Researcher: The target is a UrcA family protein from a Deltaproteobacteria bacterium.

Target sequence: MLRTGSRLIVIGLGLGLAVGACKRDPAAAPPCGAVGSKLLVIARNNLDGGKAQHDDTTRRAVLAQLPAMRDALVHACEDTRWSEGVRRCMVAAVDHSAFEACRAQLTDAQRQALERRGSGSR

Starting nanobody, numbered sequentially along the chain: QVQLQESGGGLEQAGDSLRLSCAASGLTSGTADMGWFRQAPGKEREFVAYIMSLLSPTYYTNSVKGRFTISRDNAKNTVYLQMNSLKPEDTAVYYCARAEKPSFQFGVEDMDYWGQGTQVTVSS

The predicted pose of the binder on its target:
């Protein structure tokens, strides 16, 4: 009596393991553009789930500024070369508070550059 | 404990300028969303101005837009409200507020900490 399940299991496992090899390189880091896209997703989710006192004027004011905020964030990320760790932290954030907390991983110079890029008056 | 202390309120004439300050102490993080709200006698507390932690975008209620400017100095943990071209309808108690879990929302119910308020009175 021989183990015919061994041969079938080996063949099946070999094909099944190819799925893992094609998925994702865990060393690959998201580009700065993905960080900007994540900010937009978070903002839109917050505005769609707004509380009863949230009005159209506030919603429109936030929506109107989102493209400029996204662009400022992406440019700061590119110009001061944010680490892969910071970019991964931000893309993985589940809400705005978590997204903001990732800024602690920036250097002081990177944080200051981000602040300058966001303010028109400084 | 996070504490917010307003200062700079007073009695002004229409057309005058006034600057309010809000000093924050007891902070667990360096920056957060901050706002100014006001309450006139017999009315509900209303949004006036807001500055977000990320990139410092600012937002204003329509009646103060172009006249009031919110700003902050992160090194001093202080937020300011520059109030120009004051009108009698600006008469109110002005409150500083801070949101510890920032979001894209500026309601009274979204703020975690409040100052004691400072009175601004504008006579015609």
């Amino acid at each position: 009596m021989l183990r015919t399940g061994s041969r079938l299991i080996v063949i099946g496992l070999g094909l099944g393991l190819a799925v893992g090899a094609c998925k994702r390189d865990p060393a690959a880091a998201p580009p700065c553009g993905a960080v900007g896209s994540k900010l937009l997703v978070i903002a839109r989710n917050n505005l769609d789930g707004g509380k009863a006192q949230h009005d159209d004027t506030t919603r429109r004011a936030v929506l109107a500024q989102l493209p400029a905020m996204r662009d400022a964030l992406v440019h700061a990320c590119e110009d001061t070369r944010w680490s892969e760790g910071v970019r991964r932290c931000m893309v993985a954030a589940v809400d705005h508070s978590a997204f903001e907390a990732c800024r602690a991983q920036l250097t002081d110079a990177q944080r200051q550059a981000l602040e300058r890029r966001g303010s028109g008056s400084r | 404990q996070v504490q917010l202390q307003e200062s700079g309120g007073g009695l002004e004439q229409a057309g005058d300028s006034l600057r309010l300050s809000c000093a924050a102490s007891g902070l667990t993080s360096g920056t957060a969303d901050m706002g100014w709200f006001r309450q006139a006698p017999g009315k509900e507390r209303e949004f006036v101005a807001y500055i977000m932690s990320l990139l410092s975008p600012t937002y204003y209620t329509n009646s103060v837009k172009g006249r009031f400017t919110i700003s902050r100095d992160n090194a001093k943990n202080t937020v300011y409200l520059q109030m120009n071209s004051l009108k009698p309808e600006d008469t109110a108690v002005y409150y500083c507020a801070r949101a510890e879990k920032p979001s894209f929302q500026f309601g009274v119910e979204d703020m975690d900490y409040w100052g004691q308020g400072t009175q601004v009175t504008v006579s015609s």

Modeller: All structures here are predicted, and the binding outcomes are computed from them rather than measured.

Researcher: What does Leu54Phe in the binder's CDR2 do?

Modeller: It is expected to hurt badly, so the starting design remains the reference. Leu54 nestles among target Leu39, His96, Phe99 and Arg103, with a backbone hydrogen bond to Glu100. With phenylalanine, no reliable binding arrangement emerges. The larger ring may be hard to fit while the rest of the binder stays as it is.

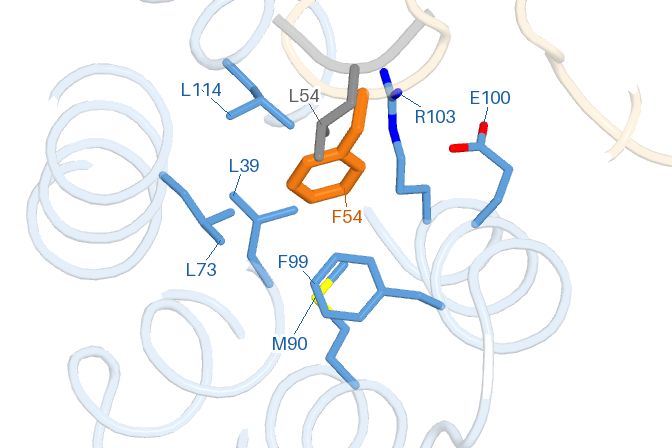
Leu54Phe, with the old side chain gray, the new one orange, and target residues including Leu39, Phe99 and Arg103 blue. In every panel, a dashed line is a polar contact in that particular model; the text counts only contacts that most of the models share.

Researcher: And Leu54Phe with Ser103Thr and Glu109Ser in CDR3?

Modeller: The predicted effect is strongly negative, and the reference stands. Binder Ser103 only grazes target Asn46 and His96, while binder Glu109 rests against target Gln53. The new complex is too uncertain to read, but these additions evidently fail to rescue Leu54Phe.

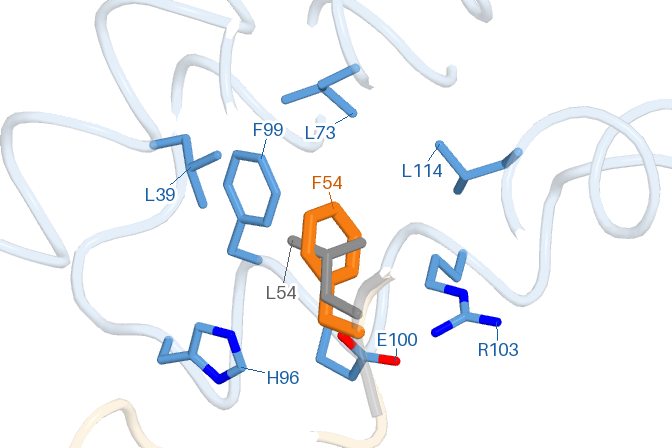
Leu54Phe among target Leu39, Leu73, His96 and Phe99.

Researcher: What about Ser103Leu, Phe104Ala, Phe106Tyr and Asp110Glu, all in CDR3?

Modeller: That design is far inferior by the score and is dropped. In the reference, binder Phe104 fills a largely hydrophobic patch of target Leu39, Ala43, Val62, Leu66, Met69 and His96, and binder Phe106 covers target Thr58 and Val62. Shrinking Phe104 to alanine plausibly empties that patch, though the new placement is uncertain and no change is isolated.

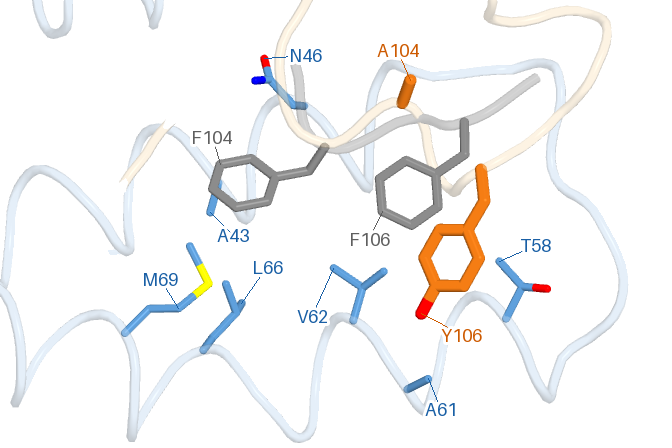
Phe104Ala and Phe106Tyr near target Ala43, Thr58, Val62 and Leu66.

Researcher: How do Leu54Phe, Leu55Met, Ser103Thr and Phe104Tyr fare together?

Modeller: They are expected to enhance affinity, and this becomes the reference. Phe54 leaves target Leu39 and reaches Leu73 and Leu114, keeping His96, Phe99 and Arg103. Met55 retains leucine's contacts with target Met69, Ala72, Leu114 and Gly118, adding Leu73 and a backbone hydrogen bond with Ser119. Tyr104 hydrogen-bonds to target His96 but leaves Leu39, Leu66 and Met69, while binder Thr103 stays peripheral. Binder Ser56 also gains a hydrogen bond to target Glu115. Flexible methionine may make room for the neighbouring ring, but Phe104Tyr could matter too.

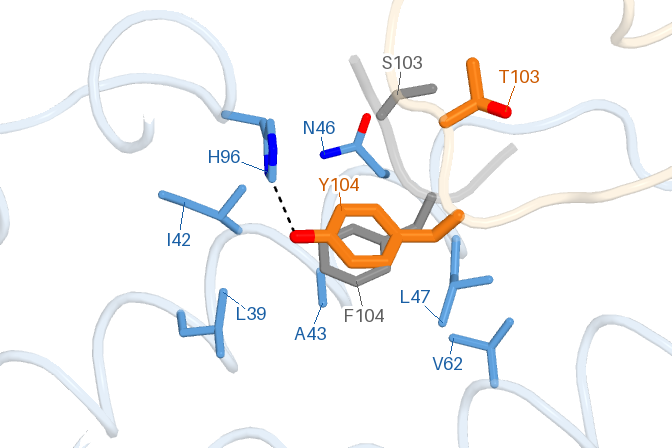
Phe104Tyr and Ser103Thr beside target Ala43, Asn46, Leu47 and His96.

Researcher: What happens with Ser53Gln, Phe54Asp and Pro57Ala in CDR2?

Modeller: The design is predicted to bind much more weakly and is set aside. In the reference, Ser53 hydrogen-bonds to target Glu100, and Pro57 leans on target Met69. No dependable pose results. A likely problem is that aspartate puts a negative charge in Phe54's largely nonpolar pocket, beside target Glu100.

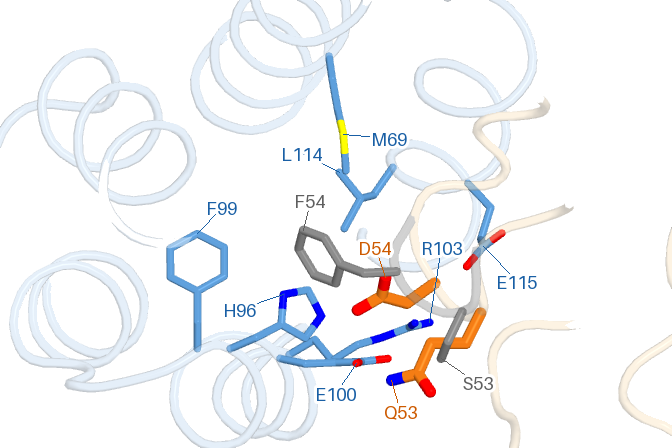
Phe54Asp and Ser53Gln overlaid on the reference pose, with target Phe99, Glu100 and Arg103.

Researcher: And Phe106Leu alone, in CDR3?

Modeller: The predicted effect is about neutral, so the reference keeps Phe106. Leucine touches target Thr58 and Val62 just as phenylalanine does, suggesting that this nonpolar contact needs no aromatic ring.

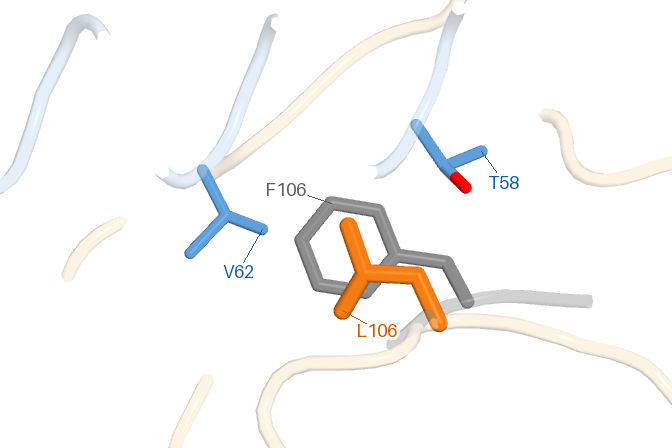
Phe106Leu beside target Thr58 and Val62.

Researcher: What of Met55Leu, Pro57Thr, Gln105Gly and Glu109Ser?

Modeller: They are expected to reduce affinity sharply, and none is kept. In the reference, Gln105 hydrogen-bonds to target His54 and the Asn46 backbone, while binder Glu109 is marginal. The new contacts cannot be trusted. Branched Leu55 again sits beside binder Phe54, as in the first two designs, which fits the idea that the ring needs methionine next door without proving it.

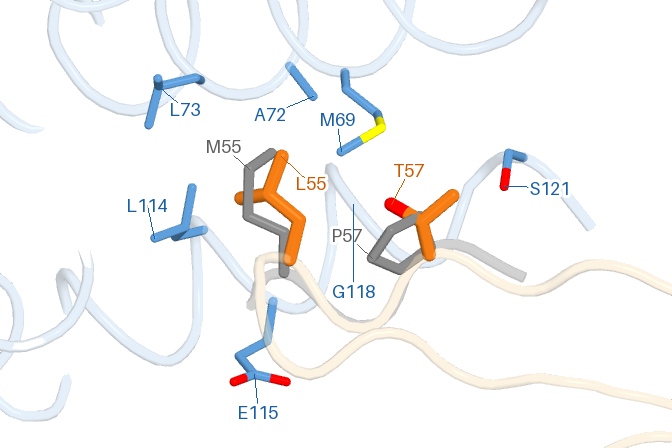
Met55Leu and Pro57Thr near target Met69, Ala72, Leu73 and Leu114.

Researcher: How about Pro57Gly, Tyr104Phe and Gly107Arg?

Modeller: This design is predicted to bind more tightly and takes over as the reference. Gly57 gives up most of proline's contact with target Met69. Phe104 loses the hydrogen bond to target His96 but recovers Leu39 and Leu66, and binder Arg107 reaches target His54 where glycine had no lasting contact. Binder Ser56 adds a backbone hydrogen bond to target Glu115, although binder Met55 and Thr58 lose theirs. A more flexible CDR2 and better hydrophobic packing may both contribute.

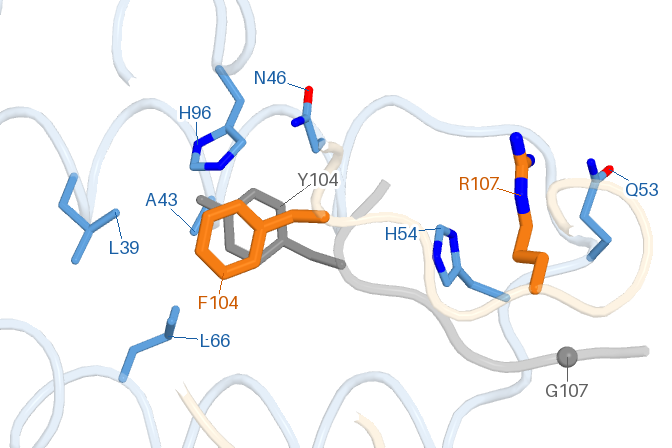
Tyr104Phe and Gly107Arg with target Leu39, His54, Leu66 and His96.

Researcher: What do Ser53Asp, Ser56Gly and Gln105Gly do?

Modeller: Their predicted effect is negative, so the reference holds. Asp53 forms a salt bridge with target Arg103, but brings its charge close to Glu100, serine's former hydrogen-bond partner. Gly56 loses the hydrogen bonds to target Glu115 and Ser119, while Gly105 preserves a backbone bond to target His54. Repulsion and lost bonds may outweigh the salt bridge.

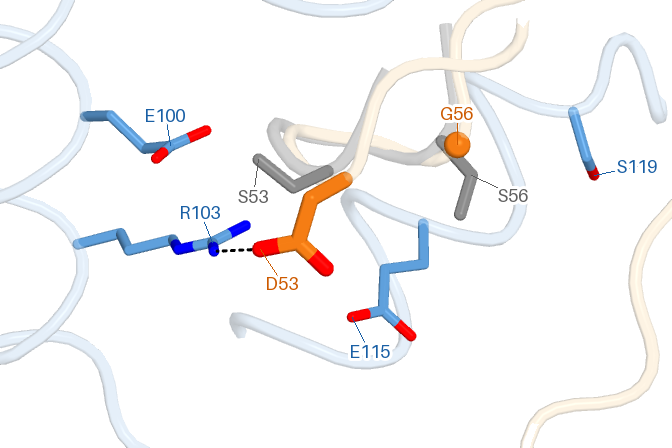
Ser53Asp and Ser56Gly with target Glu100, Arg103, Glu115 and Ser119.

Researcher: And Gln105Gly by itself?

Modeller: It is expected to help, giving a new reference. The backbone hydrogen bond to target His54 disappears, yet binder Met52, Phe104 and Phe106 gain packing against target Met69, Leu47 and Thr58, respectively. Some CDR2 contact with target Gly118 and Leu66 is lost. Glycine may let the flanking CDR3 rings settle better, and the previous loss now points to Ser53Asp, Ser56Gly or both.

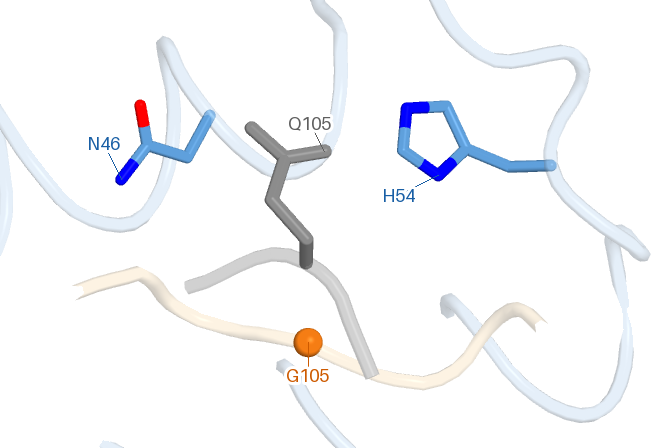
Gln105Gly near target Asn46 and His54.

Researcher: What comes of Ser56Thr, Gly57Ile and Asp110Gln?

Modeller: By the score, the design is far inferior, and the reference is unchanged. Ser56 hydrogen-bonds to target Glu115 through both backbone and side chain, whereas binder Gly57 and Asp110 make little or no contact. The variant has no clear placement. Adjacent beta-branched residues might distort this stretch of CDR2.

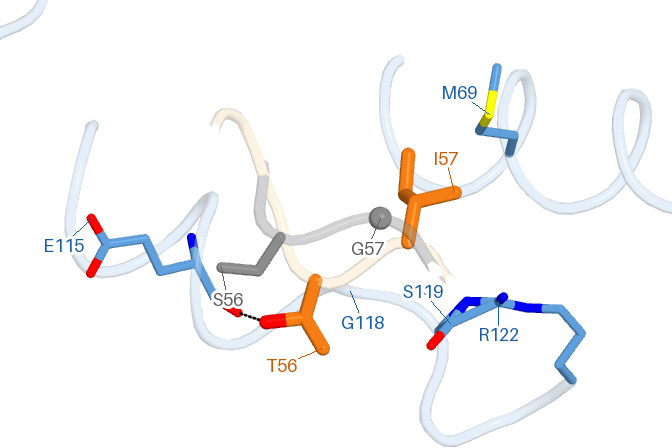
Ser56Thr and Gly57Ile beside target Met69, Glu115 and Gly118.

Researcher: Suppose the binder takes Ser53Val, Thr58Tyr, Thr103Ser and Asp110Glu?

Modeller: That is expected to hurt greatly and is not carried forward. Valine cannot reproduce Ser53's side-chain hydrogen bond to target Glu100, and tyrosine adds bulk where binder Thr58 merely skims target Met69 and Gly118. The changed CDR3 positions are peripheral. Without a trustworthy pose, the cause stays open.

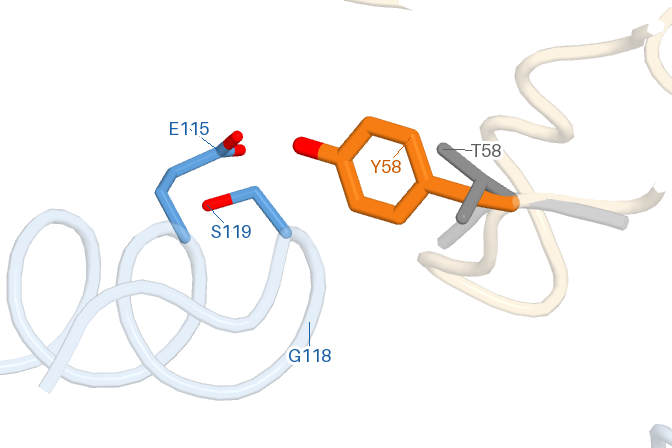
Thr58Tyr overlaid on the reference pose, with target Glu115, Gly118 and Ser119.

Researcher: What about restoring starting residues with Phe54Leu, Met55Leu, Gly57Pro and Arg107Gly?

Modeller: Predicted binding is much weaker, so the reference stays. There, Phe54 sits among target Leu73, Met90, His96, Phe99, Glu100, Arg103 and Leu114, with binder Met55 alongside, while binder Gly57 and Arg107 only brush the surface. The reverted design finds no convincing position. Poorer pocket filling or a stiffer CDR2 could be responsible.

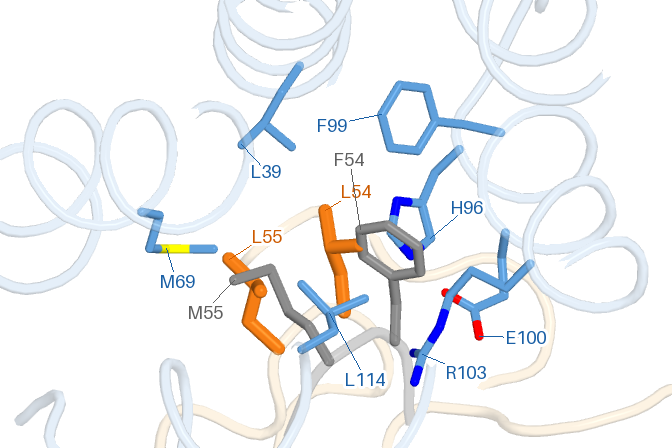
Phe54Leu and Met55Leu among target Met69, His96, Phe99 and Leu114.

Researcher: And Tyr59Ala, Thr103Gln and Arg107Lys?

Modeller: A large reduction in affinity is expected, and the design is discarded. Ala59 still meets target Val62 and Gln65, though with a much smaller side chain, and binder Gln103 and Lys107 remain at the fringe. Elsewhere, binder Phe54 loses target His96, and binder Phe104 loses target Asn46 and Leu47. The changes may act indirectly by unseating those rings.

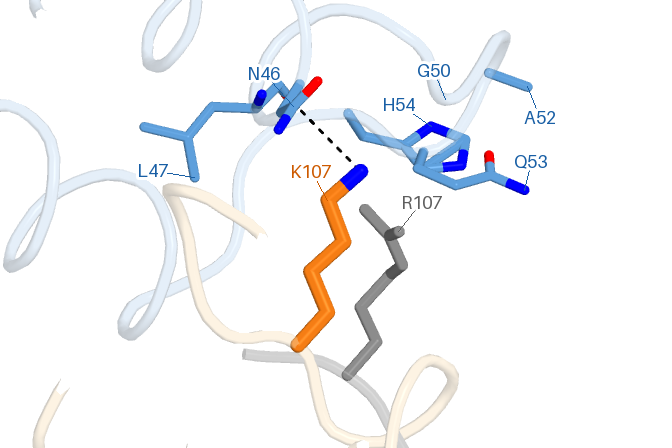
Arg107Lys near target Asn46, Leu47, Gly50 and Gln53.

Researcher: What does Ser56Leu do alone?

Modeller: Its predicted effect is severely negative, so serine stays. Leucine lacks the hydroxyl that bonds to target Glu115, and the complex cannot be modelled reliably. Together with the glycine and threonine designs, this suggests that both serine's small size and its hydroxyl matter.

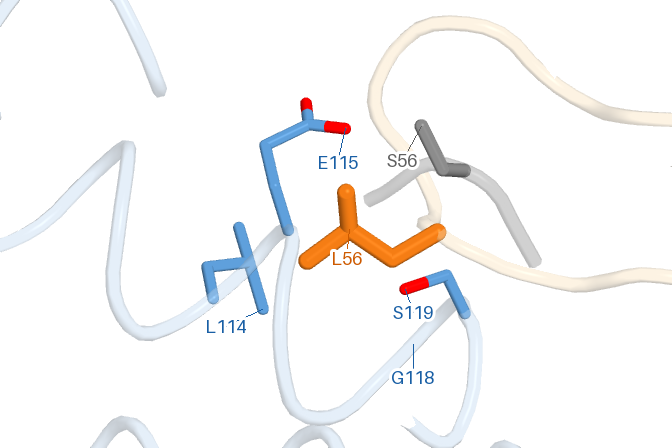
Ser56Leu overlaid on the reference pose, with target Leu114, Glu115 and Ser119.

Researcher: Which design is best overall?

Modeller: The current reference, which is far superior to the start by the score and has a confidently predicted interface. It carries Leu54Phe, Leu55Met, Pro57Gly, Ser103Thr, Gln105Gly and Gly107Arg.

Final sequence: QVQLQESGGGLEQAGDSLRLSCAASGLTSGTADMGWFRQAPGKEREFVAYIMSFMSGTYYTNSVKGRFTISRDNAKNTVYLQMNSLKPEDTAVYYCARAEKPTFGFRVEDMDYWGQGTQVTVSS

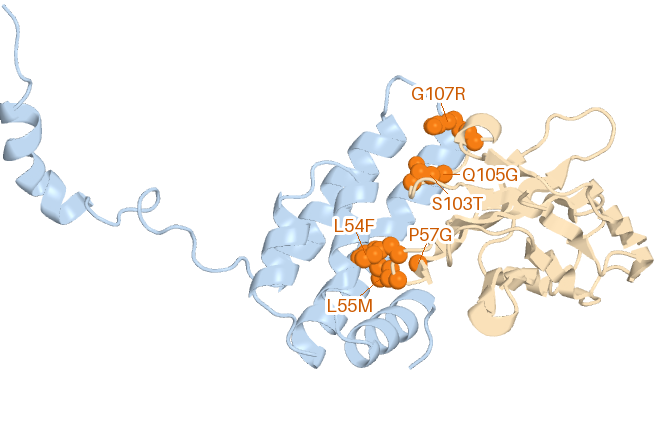
The whole final complex, with the target pale blue, the binder pale orange, and side chains that differ from the start as orange spheres.

Researcher: What does this target want from a binder?

Modeller: The predictions favor hydrophobic anchors against its helices. In CDR2, that means aromatic Phe54 in the pocket around target Leu73, Phe99 and Leu114, paired with flexible Met55. In CDR3, it means an aromatic residue at 104, with phenylalanine covering target Leu39, Ala43 and Leu66. Binder position 106 accepts phenylalanine or leucine.

Around these anchors, they favor small hydrogen-bonding serines at binder positions 53 and 56, facing target Glu100 and Glu115, and glycine at binder position 105. Binder Gly57, Tyr59 and Arg107 are supported only by combined changes.

They argue against leucine at binder position 56 and Phe54 paired with Leu55. Less directly, they also disfavor acidic residues at binder positions 53 and 54, bulky replacements at 57 and 58, and trimming Tyr59 or Phe104 to alanine.